Minibinder variants against a DUF736 domain-containing protein

The binder covered a face of β-strands and the loops around it, including the C-terminal tail, on a DUF736 domain-containing protein from Alphaproteobacteria. It was a 76-residue minibinder of three helices, with the third supplying most of the starting interface. All structures and binding effects here were computed, and none was measured.

Target sequence: MANALGYVRQNDNGNFEGTLTLGQKSSITIVANDNKTEENHPDFRVYSNQNGEIGAGWNRVGKTSGKPFVSLTLAHPSLSPRKVYVNLGQVKGKENKGTFALLWNPED

Starting binder: SPEIEADRARIQAVANRLRPLIDEYIEKYGIAGAIKEIGELIAKEAAKQGFNDDSFDILANLVDFLLDEAIEERQQ

Computed backbone of the complex, before any changes:
Amino acid sequence: MANALGYVRQNDNGNFEGTLTLGQKSSITIVANDNKTEENHPDFRVYSNQNGEIGAGWNRVGKTSGKPFVSLTLAHPSLSPRKVYVNLGQVKGKENKGTFALLWNPED
Amino acid sequence: SPEIEADRARIQAVANRLRPLIDEYIEKYGIAGAIKEIGELIAKEAAKQGFNDDSFDILANLVDFLLDEAIEERQQ
Repeated sequence: MANALGYVRQNDNGNFEGTLTLGQKSSITIVANDNKTEENHPDFRVYSNQNGEIGAGWNRVGKTSGKPFVSLTLAHPSLSPRKVYVNLGQVKGKENKGTFALLWNPED
Repeated sequence: SPEIEADRARIQAVANRLRPLIDEYIEKYGIAGAIKEIGELIAKEAAKQGFNDDSFDILANLVDFLLDEAIEERQQ
């Protein structure tokens, strides 16, 4: 599906806050993991107002683009029977600076 | 705005069309060759759509995530 699952806005502290619609609409927070003690740990943890922790996120660098992006993996039984992959895409326009669409990235 | 929403929908549609080609390109060209060929294909599709730099970057990042997944699956 090519539709956005929601939108988030990045706060001054580096966290993202907004909404996710995946079956049901919920408020989410994507929290930066500033105190990583191991390199394998995610760069972000994702929380919802209904289900607590629902996923994790990573800073990535695109192999074709060479540019940074944030990806999320959402894995919670109340959301979906399968993992859901999301890329944060910056919303176009200067009035939307700091706002990102939650873009569902289909996988197998 | 409607224009922003339309760009996102077109970007997602292009990414969805390119998704099945990633495995084919890795098999045909190898990993390094596929990265090069997929990068050229992203640029061609973005030009066809008339995407600006921001829309191109979003498309490339969606496709790059799919490429990372395909490479990781083959290295297990």

At the start, binder D64 hydrogen-bonded to the target's K63–S65 loop, while binder F65 lay against target R60, F69, S71, Y85 and N105. Each candidate carried substitutions in the binder and was compared with the baseline, the best design up to that point.

1. In silico, R8Y+N52D raised affinity greatly. On helix 1, R8 had hydrogen-bonded to target Y7, whereas the tyrosine nestled against target A4, Y7, A101 and L103, a largely hydrophobic patch suited to a ring. Loop position 52, previously without a lasting partner, formed a salt bridge with target K92, and binder Q12 gained hydrogen bonds to the backbone of target N3 and W104. The substitutions could not be credited separately, and both entered the baseline.

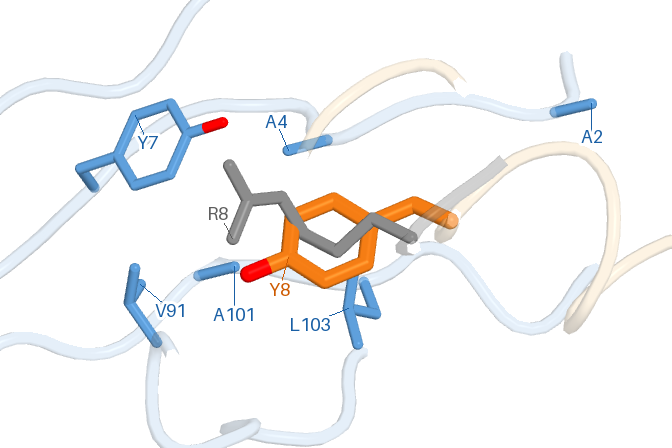
R8Y beside target A4, Y7, A101 and L103, with the old side chain gray, the new one orange and target residues blue. These views use one predicted model apiece and draw its polar contacts as dashes; a bond that most other predictions lack is treated as absent in the text.

2. The predicted affinity of Q12M+D68L came out behind the baseline. Methionine rested on target N3 but lost glutamine's backbone hydrogen bonds. On helix 3, leucine traded salt bridges with target R60 and K63 for contact with R60 and F69. Either loss of polar pairing could have explained the decline, and neither substitution was kept.

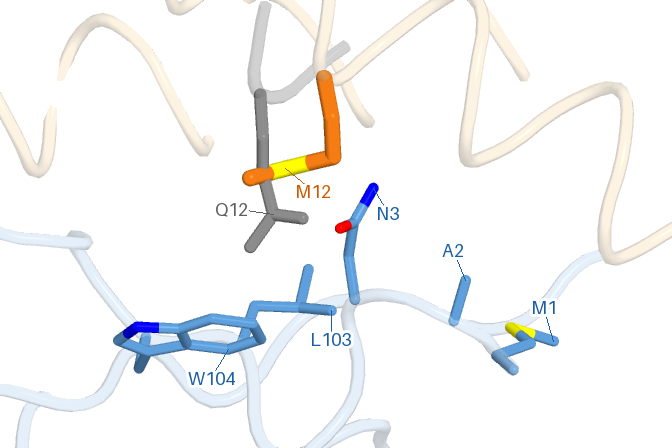
Q12M with target N3, W104 and their neighbours.

3. L66R+L67I likely favored complex formation, according to the prediction. On helix 3, L66 had touched only target N105. Arginine extended along Y85, N105 and E107 and hydrogen-bonded to the backbone of N105 and P106, suggesting that a long, cationic donor suited the target's acidic tail. Position 67 only grazed target K63 and T64 before and after. The pair was carried forward as the new baseline.

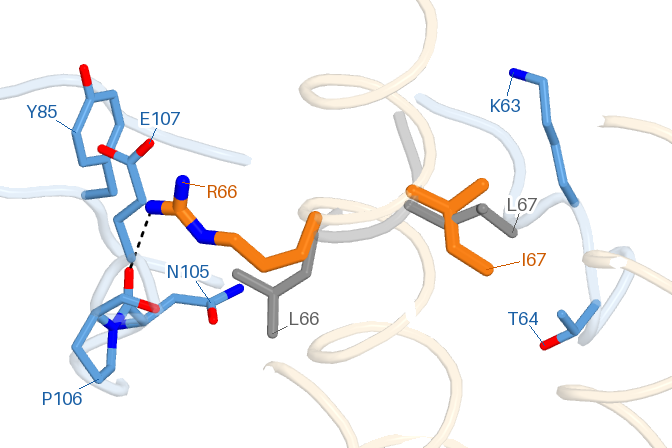
L66R+L67I with target K63, T64, Y85 and N105 to E107.

4. In silico, D52Q+I58S left affinity about unchanged. Glutamine gave up the salt bridge to target K92, and the small serine on helix 3 scarcely reached target G89 and L103, where isoleucine had rested. New contacts, including a salt bridge from binder D54 to target K97, may have compensated. The baseline stayed as it was.

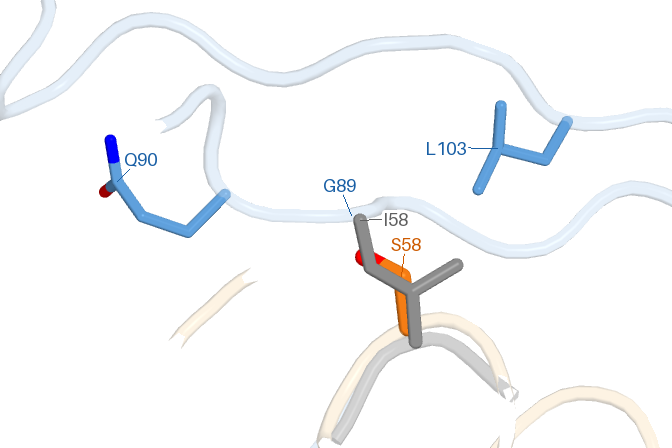
I58S with target G89, Q90 and L103.

5. Set against the baseline, I35E+R66L came out far behind in computed affinity. Leucine still met target N105 and P106 but could not make arginine's hydrogen bonds. On helix 2, glutamate replaced packing against target K63 and T64 with a salt bridge to K63. That charge pair did not rescue the candidate, which was dropped.

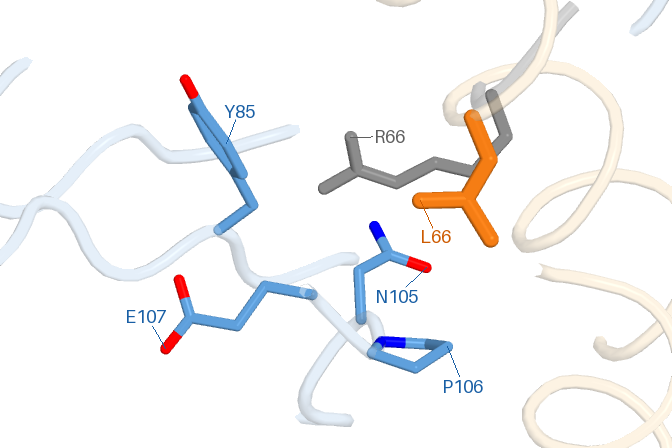
R66L with target Y85, N105, P106 and E107.

6. R19F+F65L was predicted to disfavor complex formation. On helix 1, phenylalanine stayed against target P106 but lost arginine's hydrogen bonds to N105 and the P106 backbone. Leucine at 65 kept target R60, F69 and S71, exchanging Y85 for N87 and N105. The missing donor, the missing ring at 65 or both may have mattered, and the baseline stood.

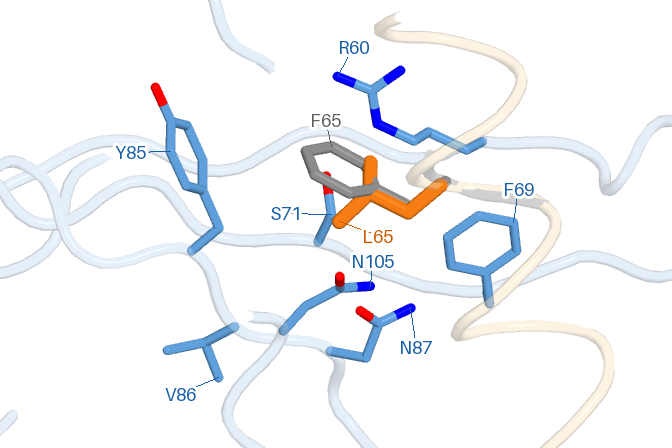
F65L among target R60, F69, S71, Y85, N87 and N105.

7. In silico, I4V+I67K lowered affinity sharply. Valine on helix 1 settled against target V91, which isoleucine had only brushed, while position 67 remained at the fringe of target K63. These contacts did not explain so large a drop. Lysine may have disturbed the binder's own packing or been repelled by K63, and the pair was discarded.

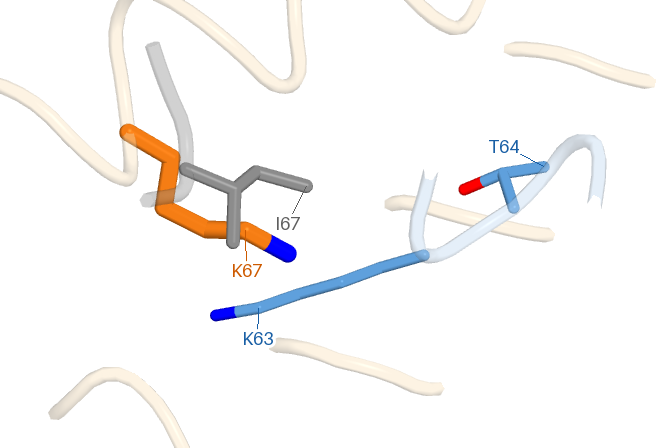
I67K near target K63 and T64.

8. The modelled affinity of Y8M+Q12D fell behind the baseline. Of the target patch that tyrosine had covered, methionine reached only L103. Aspartate lay against target A2 and lost glutamine's hydrogen bond to the W104 backbone. Both changes plausibly loosened helix 1, and neither was retained.

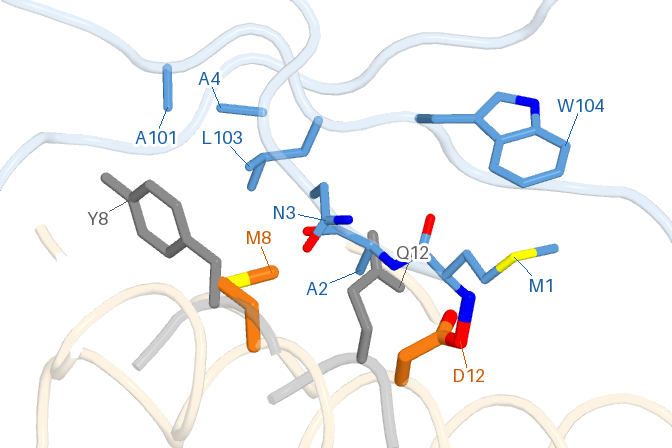
Y8M+Q12D with target A2, A4, A101, L103 and W104.

9. R19Q+G50E likely disfavored formation of the modelled complex. The shorter glutamine only skimmed target P106 and E107, losing arginine's hydrogen bonds to the tail, and binder R66 slipped off target Y85. Loop position 50 had no stable target contact in either form. This pointed toward position 19, although replacing glycine could also have strained the loop. The baseline was unchanged.

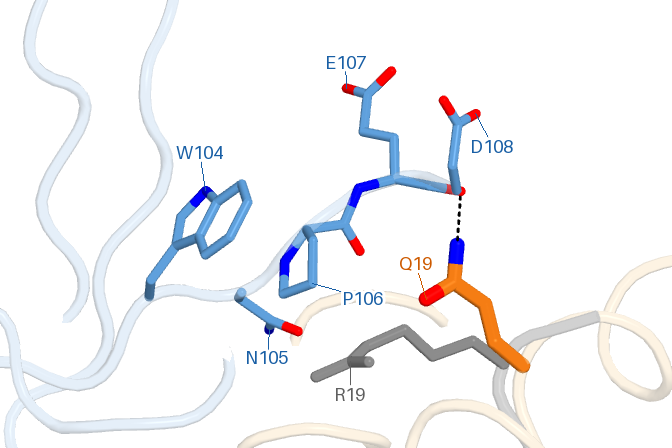
R19Q beside target W104 to D108.

10. In silico, I4L+Y8F did not appreciably alter affinity. Phenylalanine covered the same target residues as tyrosine, A4, Y7, A101 and L103, suggesting that the ring mattered more than its hydroxyl. Leucine made fuller contact with target V91 than isoleucine had. With no clear gain, I4 and Y8 stayed in the binder.

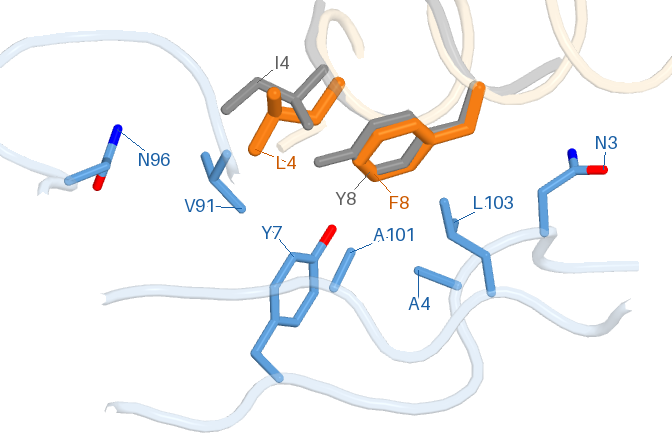
I4L+Y8F with target A4, Y7, V91, A101 and L103.

11. The predicted affinity of R66I+E69Y trailed the baseline by a wide margin. Isoleucine held none of arginine's contacts with target Y85 and the tail. Further along helix 3, tyrosine reached Y85, where glutamate had merely brushed target R60. This apparently could not replace the hold on the tail, and the candidate was set aside.

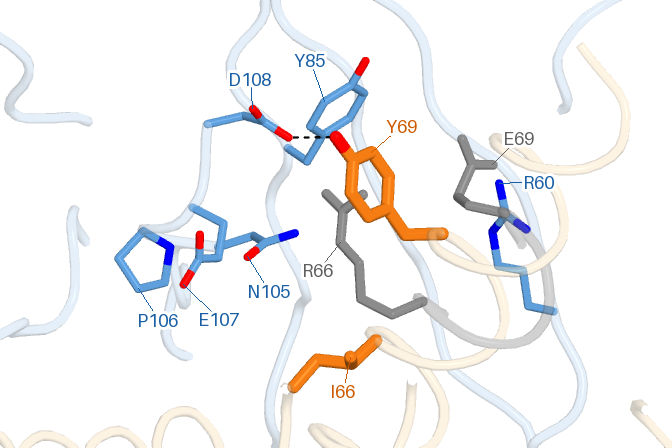
R66I+E69Y with target R60, Y85 and N105 to D108.

12. A9N+S55E was computed to disfavor complex formation strongly. Position 9 on helix 1 remained marginal to the target's N-terminus, while glutamate on helix 3 turned a glancing contact with target K92 into a salt bridge. However, binder D7 lost its own bridge to K92, and binder E5 and Y8 lost contacts with target Y7. Helix 1 may have been displaced, though the cause was unclear. Neither substitution was adopted.

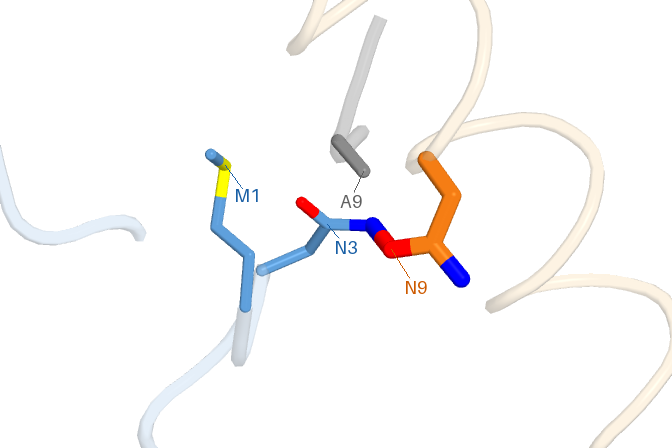
A9N near target M1 and N3.

13. In silico, Y8V+R66N lowered affinity greatly. Valine touched target N3 and L103 but no longer A4, Y7 or A101. Asparagine hydrogen-bonded to target N105 without arginine's reach to Y85, P106 and E107. Both side chains were probably too short for their sites, and the baseline held.

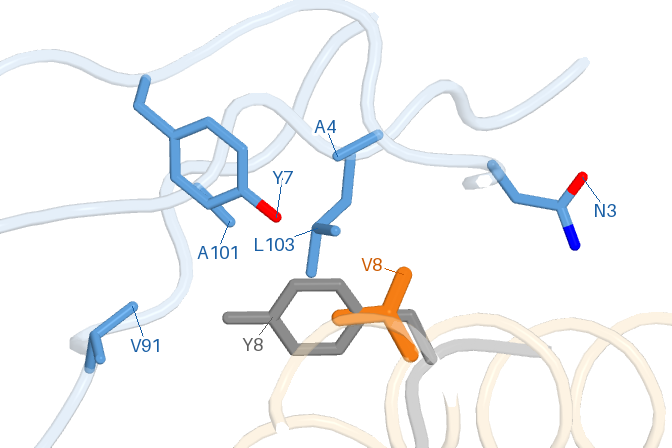
Y8V with target N3, A4, Y7, A101 and L103.

14. D64T+I67S came out far behind the baseline in predicted affinity. The variant could not be placed reliably on the target, so its contacts were unknown. D64 had hydrogen-bonded to the backbone of target K63, T64 and S65 and to the T64 and S65 side chains, an arrangement suited to a carboxylate. Threonine probably could not reproduce it, although serine at the peripheral position 67 may also have weakened the binder's fold. The pair was rejected.

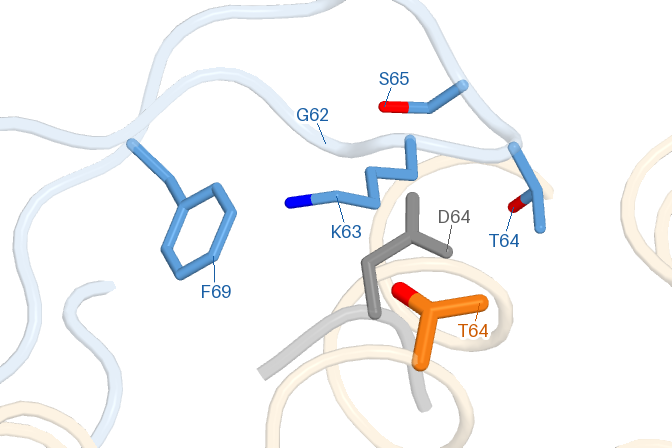
D64T, laid onto the earlier design's pose, with target G62 to S65 and F69.

15. D52Q+R66E likely disfavored complex formation, by a large computed margin. Glutamine again lost the bridge to target K92, and glutamate kept only a faint contact with target N105. Since D52Q had been tolerated in candidate 4, suspicion fell on R66E, which removed hydrogen-bond donors and put negative charge near target E107. The baseline was retained.

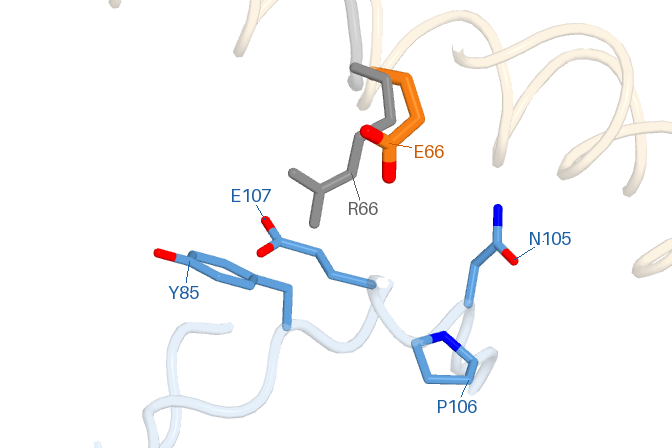
R66E with target Y85, N105, P106 and E107.

16. In silico, I42V+R66Y lowered affinity. On helix 2, the shorter valine lost isoleucine's contact with target T64. Tyrosine preserved a hydrogen bond to the backbone of target P106 but none of arginine's other contacts, so it seemed at best a partial replacement. Neither change was carried forward.

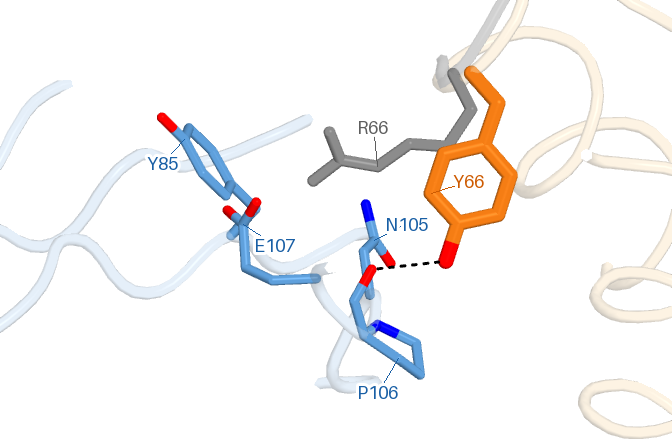
R66Y beside target Y85 and N105 to E107.

17. The computed affinity of Y8F+I58Y came out behind the baseline. Tyrosine at 58 kept target G89 and L103 and added a hydrogen bond to the Q90 backbone. Phenylalanine, however, now missed target Y7 and A101, and binder R19 lost contacts with the tail. Because Y8F had been tolerated in candidate 10, the bulk at 58 may have shifted the binder. The pair was not kept.

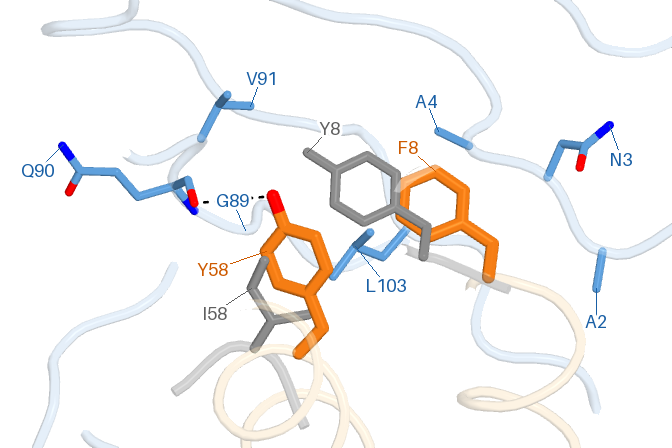
Y8F+I58Y with target N3, A4, G89, Q90 and L103.

The best design overall was candidate 3, carrying R8Y+N52D+L66R+L67I. It was predicted to bind far better than the start, with a confidently modelled interface.

Final binder: SPEIEADYARIQAVANRLRPLIDEYIEKYGIAGAIKEIGELIAKEAAKQGFDDDSFDILANLVDFRIDEAIEERQQ

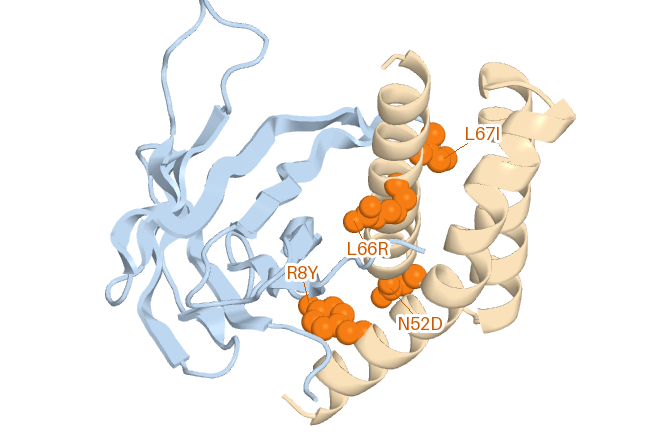
The whole final complex, with the target pale blue, the binder pale orange and side chains that differ from the start as orange spheres.

The predictions favored a binder that held the target's hydrophobic patch, its K63–S65 loop and its tail together, although paired substitutions left each position's role an inference. The patch around target Y7 and L103 preferred an aromatic ring at binder position 8. The loop was best served by aspartate at binder 64, supported by isoleucines at 35 and 42 and by aspartate at 68, which paired with target R60 and K63. The tail favored long hydrogen-bond donors reaching its backbone, namely arginine at binder 19 and 66, with glutamine at 12 nearby. Phenylalanine at binder 65 covered the adjoining strands.

Candidates fared worse when they replaced those side chains, put lysine or serine at binder 67, placed tyrosine at 58 or carried A9N+S55E. The salt bridge from binder 52 appeared dispensable in one pairing, and new salt bridges from 35 or 55 did not rescue predicted affinity when established contacts were lost.